The target is a cold-shock protein with the sequence: MASTKGTIKRLVTAKGFGFIAAEDGSEYFFHQSACTSTPFDELREGQAVTFDKGQGPKGPRGENVRPA

The starting binder is a nanobody with the sequence: QVQLQESGGGLVQPGGSLRLSCAASGFTFSDYAMNWVRQAPGEGREWVSSITSSGGTTYYADSVKGRFTIARDNVKNTLYLLMDSLKSDDTAVYYCARGEYDVLGPLELYDSWGQGTQVTVSS

Predicted starting complex, target first:
């Protein structure tokens, strides 16, 4: 529910996923499907983003990833 | 060398409780998010729960939410899974696992696994 601020730490563009360094020091995996409002291909490493801490059936993940 | 050793499994009646432990060595435990994964006979691995390196945030699969509690003791380098209201569907080998540092993600990212501890809930 609550949004989390973070920075794109790493993008594995060929495989369609990346990682966000959250403000609290944790790091979240996210899949390109979490980029519903902004295309995954437009994201850049180092970019400020907002995301929701969530989970999928296989574990925690970032959701609703968008530019801050 | 990273080592993860689970214990505390056993045979329990439906509705019963167990506490699983995972002793960690060979790495700085307090720098890593930790995870529980289970595997029933003839099934794939199923993610159960995750906890951040500090213990400040926890995650649970829908199938165990409200019944299981993940916890950690960073002084004793130990991960715990408190299991209440156990059902026959909880019968599985339970593994503790980690990936890179405080990274929260799917079980495909976990690269270090314990040997597992058997939990059997009699029907």
């Amino acid at each position: 529910m609550a949004s989390t601020k973070g920075t794109i730490k790493r993008l594995v563009t060929a495989k369609g996923f990346g990682f966000i360094a959250a403000e609290d020091g944790s790091e979240y995996f996210f899949h390109q499907s979490a980029c519903t409002s902004t295309p995954f291909d437009e994201l850049r490493e180092g970019q400020a983003v907002t995301f929701d801490k969530g989970q999928g059936p296989k574990g925690p993940r970032g959701e609703n990833v968008r530019p801050a | 060398q990273v080592q993860l050793q689970e214990s505390g499994g056993g045979l329990v009646q439906p509705g019963g409780s167990l506490r699983l432990s995972c002793a960690a060595s060979g790495f700085t435990f307090s720098d890593y998010a930790m995870n529980w994964v289970r595997q029933a006979p003839g099934e794939g691995r199923e993610w159960v729960s995750s906890i951040t390196s500090s213990g400040g945030t926890t995650y649970y699969a829908d199938s165990v939410k409200g019944r299981f509690t993940i916890a950690r003791d960073n002084v004793k380098n130990t991960l715990y899974l408190l299991m209440d209201s156990l059902k026959s569907d909880d019968t599985a080998v339970y593994y503790c696992a980690r990936g890179e540092y405080d990274v929260l993600g799917p079980l495909e990212l976990y690269d270090s696994w314990g040997q597992g501890t058997q939990v059997t809930v009699s029907s």

The site spans the target's strands around Phe19 and Gly25 to Phe29, together with Lys53 to Pro60, where a loop presents Lys58. The nanobody's third binding loop, CDR3, forms backbone hydrogen bonds with target Glu27, Phe29 and Lys58, while CDR2 and the framework cover target Tyr28, Gln55 and Pro60. Residues are numbered sequentially along each chain.

All structures and binding changes here are computed, not measured. Each round alters the template, meaning the best design so far, and is compared with it.

## Round 1: position 106

For valine in place of binder Pro106, the model expects binding to fall sharply. Proline rests against target Phe29 and Lys58, whereas the variant cannot be placed reliably on the target. Proline's ring restricts the backbone, so it may both supply a contact and hold CDR3 in shape. The template keeps it.

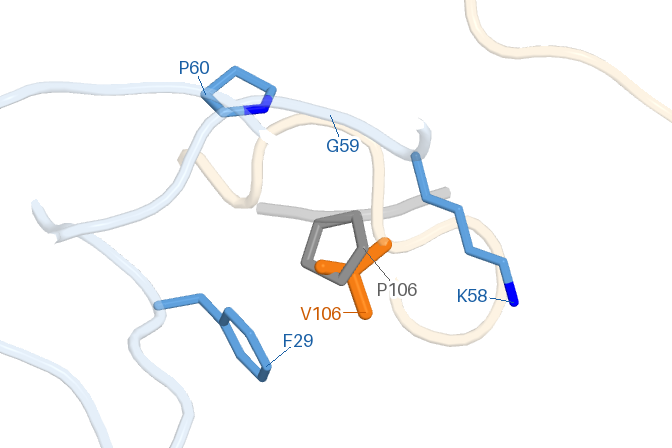
Valine (orange) in place of Pro106 (gray), overlaid on the template's pose, with target Phe29, Lys58, Gly59 and Pro60 (blue). The close-ups each come from a single predicted structure, whose polar contacts are dashed; the text follows the consensus of the predictions, so the two can differ.

## Round 2: position 101

Glycine goes in place of binder Tyr101, and predicted affinity improves. Neither residue makes a lasting contact with the target, so the contacts do not explain the gain. Glycine may let CDR3 adopt a more suitable bend. This variant becomes the template.

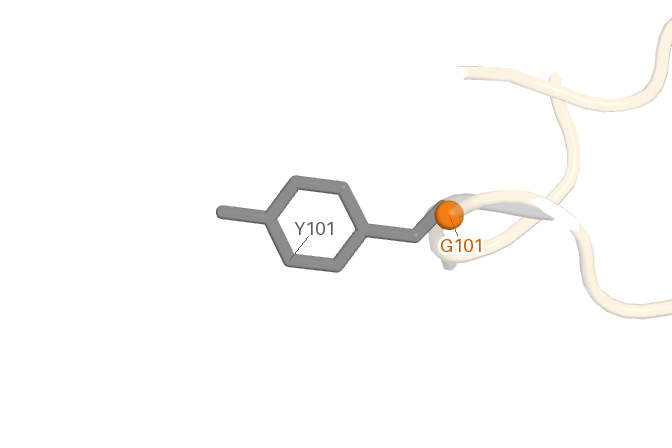
Glycine in place of Tyr101, with no target residue near enough to show.

## Round 3: positions 50 and 57

With tyrosine in place of Ser50 and glutamate in place of Thr57, both in CDR2, modelled affinity drops steeply. Ser50 sits against target Pro60, and Thr57 grazes target Tyr28 and Lys53. The variant has no dependable bound structure. A large ring may not fit where serine does, but either replacement could be responsible, and neither is kept.

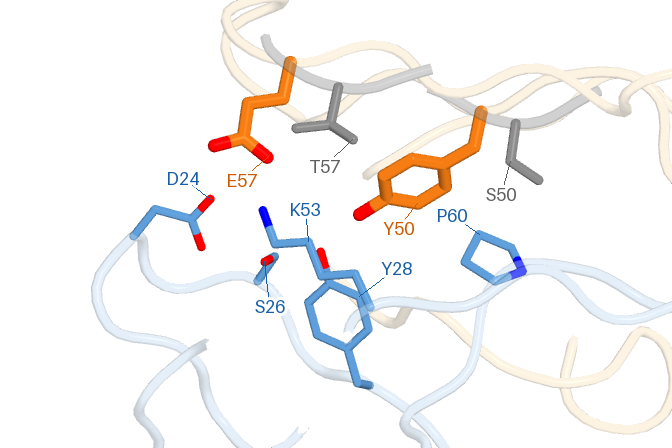
Tyrosine in place of Ser50 and glutamate in place of Thr57, with target Tyr28, Lys53 and Pro60.

## Round 4: positions 57 and 59

For glutamine in place of Thr57 and glutamate in place of Tyr59 in CDR2, computed binding is higher. Glutamine reaches farther than threonine, touching target Ser26 and hydrogen bonding to target Tyr28 and Lys53. Glu59 retains tyrosine's hydrogen bond to Tyr28 and contact with target Pro60, but loses the packing against Tyr28.

Elsewhere, binder Asp62 gains a hydrogen bond to target Gln55, binder Leu107 settles against target Lys58, and binder Asp102 loses its backbone bond to target Glu27. Glutamine's reach may help, though its effect is not isolated. Both replacements enter the template.

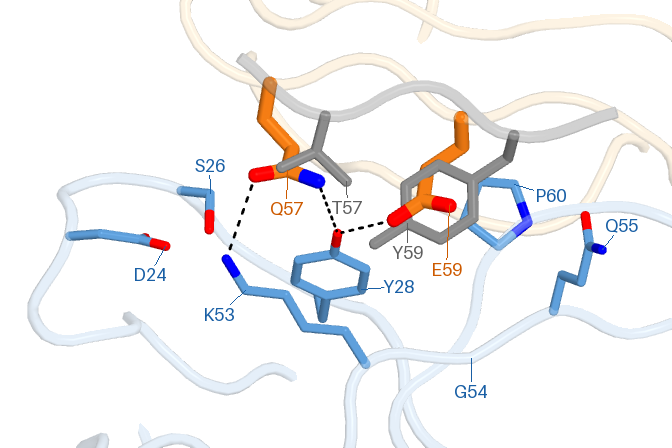
Glutamine in place of Thr57 and glutamate in place of Tyr59, with target Ser26, Tyr28, Lys53 and Pro60.

## Round 5: position 108

For tyrosine in place of Glu108 in CDR3, the model expects much weaker binding. Glutamate lies along target Lys58 and forms a salt bridge with it, while tyrosine yields no convincing complex. The charge pair is gone, but the greater difficulty may be accommodating a bulky ring. The template is unchanged.

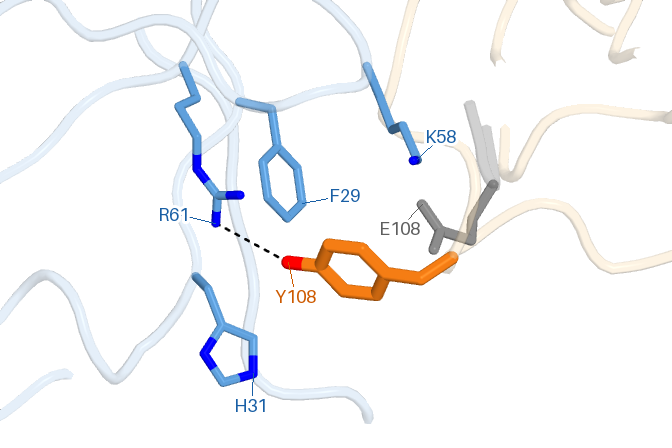
Tyrosine in place of Glu108, with target Phe29, His31, Lys58 and Arg61.

## Round 6: positions 59 and 102

Tyrosine returns in place of binder Glu59, with asparagine in place of Asp102 in CDR3. Predicted affinity improves. Tyr59 again lies against target Tyr28. Where aspartate only brushed target Glu27, Asn102 forms a backbone bond with it, touches target Ser26 and hydrogen bonds to the backbone of target Gly25.

Binder Gln57 and Asp62 lose their bonds to target Lys53 and Gln55, respectively, and binder Leu107 its packing against target Lys58. Removing negative charge near target Glu27 could help, as could the restored ring. Both replacements are carried forward.

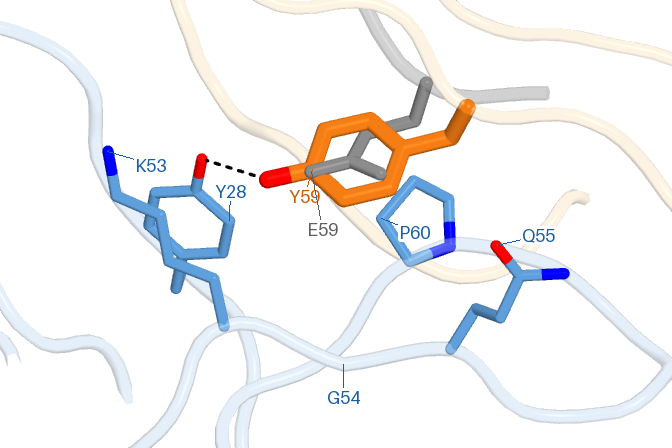
Tyrosine in place of Glu59, with target Tyr28, Lys53, Gln55 and Pro60.

## Round 7: position 104

With isoleucine in place of Leu104 in CDR3, modelled affinity falls a long way. Both residues form backbone bonds with target Glu27 and Phe29 and nestle against target Tyr28 and Pro60, so the contacts leave the loss unexplained. Isoleucine branches closer to the backbone and may fit less comfortably. Leucine stays.

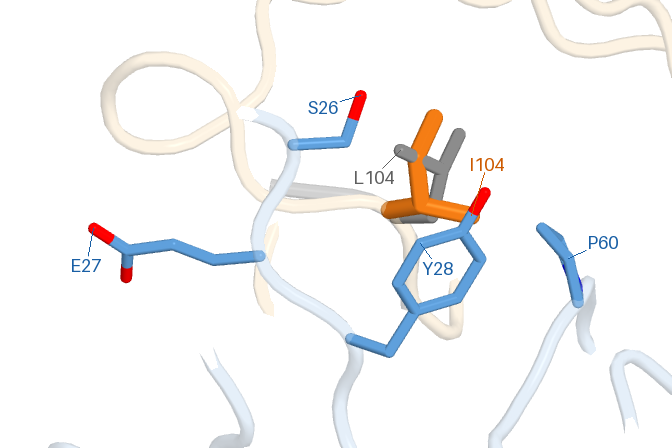
Isoleucine in place of Leu104, with target Ser26, Glu27, Tyr28 and Pro60.

## Round 8: positions 104 and 105

For tryptophan in place of binder Leu104 and phenylalanine in place of Gly105, computed binding is far lower. In the template, leucine meets target Tyr28 and Pro60, while glycine skims target Phe29 and Lys58 to Pro60. No reliable arrangement emerges for the variant, perhaps because large rings crowd this close approach between backbones. Neither replacement is retained.

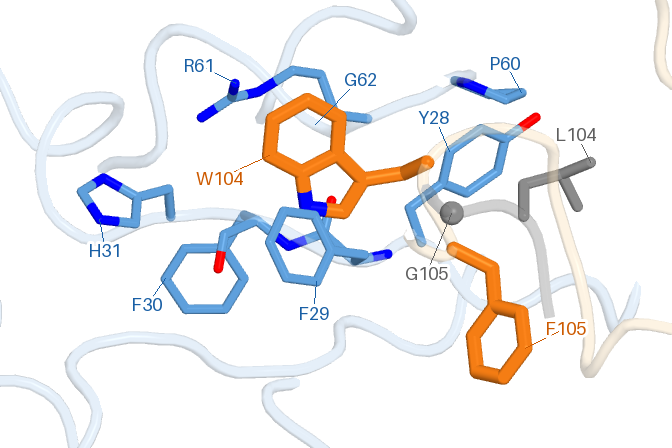
Tryptophan in place of Leu104 and phenylalanine in place of Gly105, overlaid on the template's pose, with target Tyr28, Phe29 and Pro60.

## Round 9: position 52

For asparagine in place of Thr52 in CDR2, the model expects binding to rise. Threonine scarcely reaches target Ser26, but asparagine hydrogen bonds to it, suggesting that the longer polar side chain spans the gap better. Binder Gln57 also regains its bond to target Lys53, while binder Asn102 stops resting on Ser26. Asn52 joins the template.

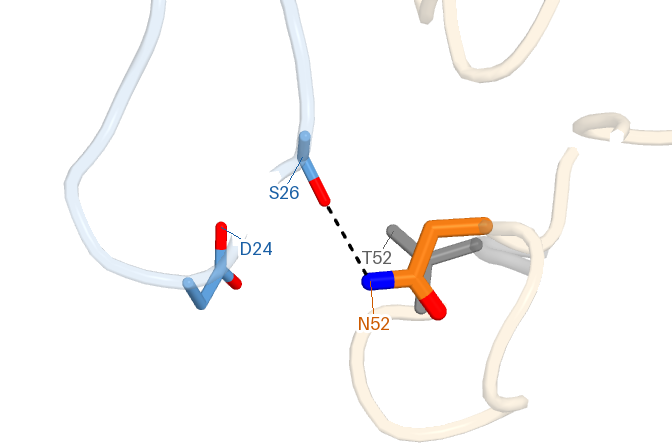
Asparagine in place of Thr52, with target Asp24 and Ser26.

## Round 10: position 104

Proline goes in place of binder Leu104, and predicted affinity worsens greatly. Leucine's backbone pairs with target Glu27 and Phe29, whereas the variant finds no trustworthy placement. Proline lacks the backbone amide hydrogen needed to donate a hydrogen bond, so it probably disrupts that pairing as well as leucine's fit. The template stands.

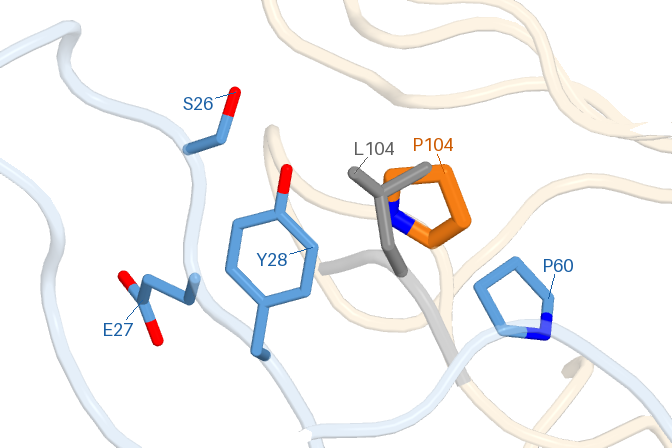
Proline in place of Leu104, overlaid on the template's pose, with target Glu27, Tyr28 and Pro60.

## Round 11: positions 104 and 110

With isoleucine in place of Leu104 and histidine in place of Tyr110, the binder's modelled affinity plunges. Ile104 keeps leucine's contacts, but His110 loses tyrosine's faint touch on target Lys58 to Pro60, and binder Ser50 parts from Pro60. Isoleucine alone was costly in round 7, so histidine need not be the cause. Both are set aside.

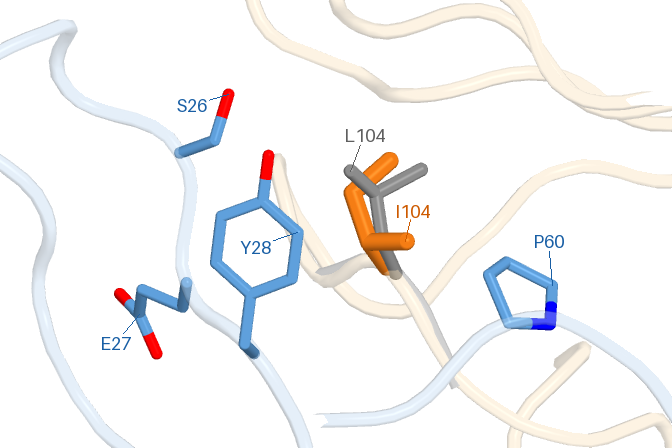
Isoleucine in place of Leu104, with target Ser26, Glu27, Tyr28 and Pro60.

## Round 12: positions 102 and 105

For serine in place of Asn102 and glutamine in place of Gly105 in CDR3, computed binding is much lower. Serine hydrogen bonds to target Glu27 but lacks asparagine's bonds to the backbones of target Gly25 and Glu27. Gln105 now presses on target Phe29, and binder Leu107 on target Lys58. Lost backbone pairing or reduced flexibility at 105 may outweigh the added contacts. The template takes neither replacement.

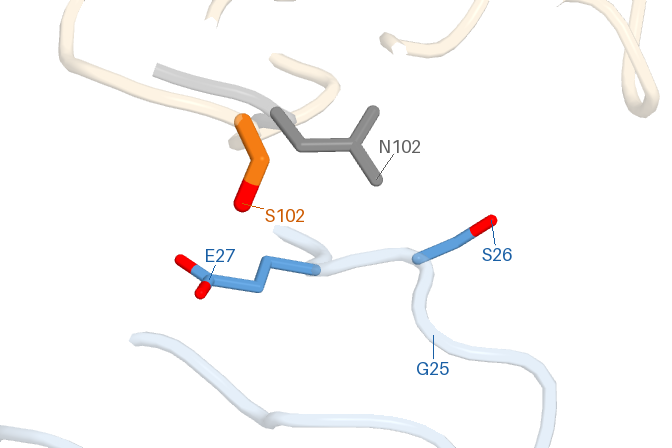
Serine in place of Asn102, with target Gly25, Ser26 and Glu27.

## Round 13: position 109

For valine in place of Leu109 in CDR3, the model expects binding to fall. Leucine spans target Phe19 and Phe29, while the shorter valine reaches only Phe29, probably leaving this hydrophobic patch less covered. Binder Asn102 regains contact with target Ser26, and binder Gln57 loses its bond to target Lys53. Leu109 remains.

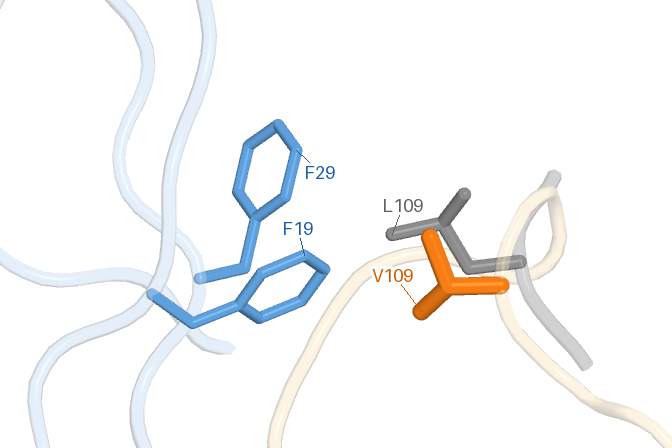
Valine in place of Leu109, with target Phe19 and Phe29.

## Round 14: positions 102 and 106

The binder takes proline in place of Asn102 and glutamate in place of Pro106. Predicted affinity worsens severely, and no credible complex emerges. Proline may disturb the bonds Asn102 makes to target Gly25 and Glu27, while glutamate removes the ring that meets target Phe29 and Lys58. The result agrees with round 1, though the two effects cannot be separated. Neither is adopted.

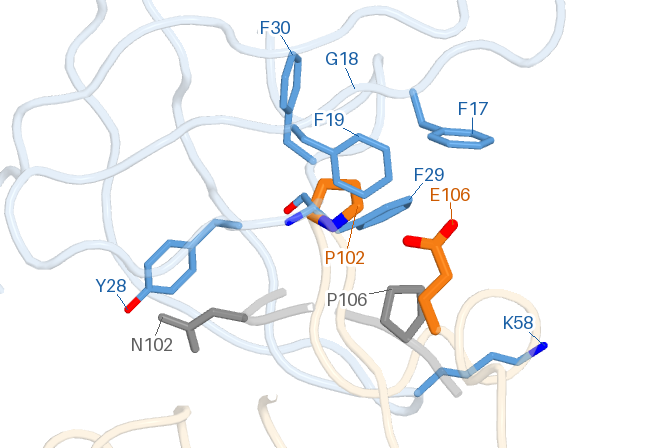
Proline in place of Asn102 and glutamate in place of Pro106, overlaid on the template's pose, with target Phe19, Phe29 and Lys58.

## Round 15: position 108

With asparagine in place of binder Glu108, modelled affinity is roughly preserved. The salt bridge and packing with target Lys58 disappear, and no stable contact replaces them. The charge pair therefore seems to add little, which points to bulk as tyrosine's problem in round 5. The template keeps glutamate.

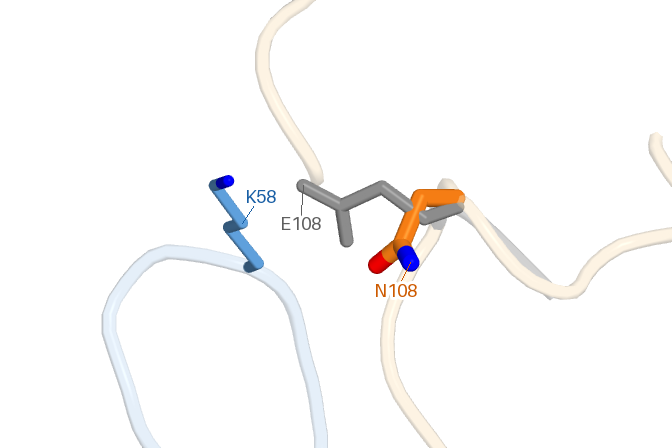
Asparagine in place of Glu108, with target Lys58.

## Round 16: positions 57 and 100

For serine in place of Gln57 in CDR2 and aspartate in place of Glu100 in CDR3, computed binding is about steady. Serine loses the hydrogen bond to target Lys53 and only grazes the surface. Aspartate forms a salt bridge with target Arg10, which glutamate hardly touched. The effects may cancel, or both may be small. The template stays as it is.

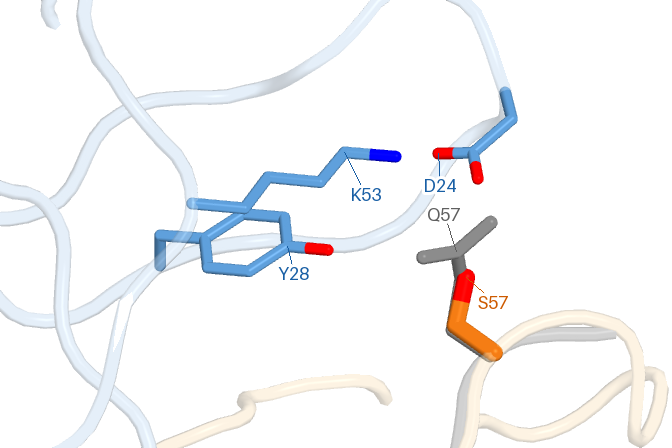
Serine in place of Gln57, with target Asp24, Tyr28 and Lys53.

## What the predictions favor

The best design overall is the template from round 9: QVQLQESGGGLVQPGGSLRLSCAASGFTFSDYAMNWVRQAPGEGREWVSSINSSGGQTYYADSVKGRFTIARDNVKNTLYLLMDSLKSDDTAVYYCARGEGNVLGPLELYDSWGQGTQVTVSS

It differs from the start by Asn52, Gln57, Gly101 and Asn102. Its interface is modelled with confidence, and its predicted binding is far better.

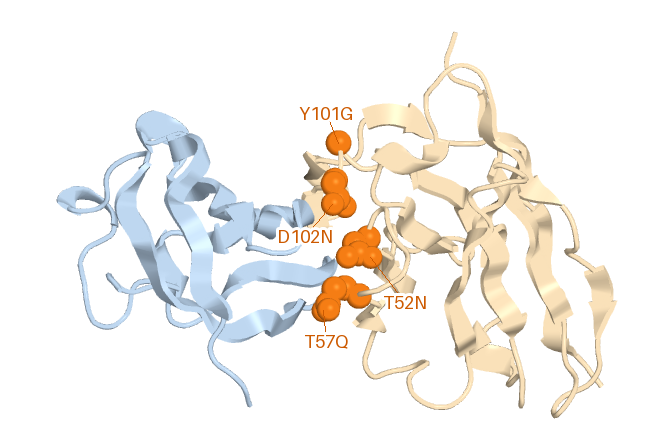
The final complex, with the target pale blue, the binder pale orange and side chains that differ from the start as orange spheres.

The predictions favor a CDR3 whose backbone pairs with target Glu27, Phe29 and Lys58 through binder positions 102, 104 and 107. Nonpolar side chains of particular shapes accompany that pairing: Leu104 against target Tyr28 and Pro60, Pro106 against target Phe29 and Lys58, and Leu109 across target Phe19 and Phe29. Glycine is preferred to tyrosine at 101, despite making no steady contact. Binder Trp47, Tyr60 and Val103 also line the interface but are untested.

In CDR2, the model favors asparagine at 52, reaching target Ser26. Polar Gln57 and aromatic Tyr59, like neutral Asn102 in CDR3, also appear suitable, though each is tested only in combination.

The replacements to avoid are those that reshape Leu104, remove Pro106, shorten Leu109 or put a large ring at 108, where the charge itself seems optional. Enlarging binder Ser50 or Gly105 also looks risky, on the evidence of paired replacements alone.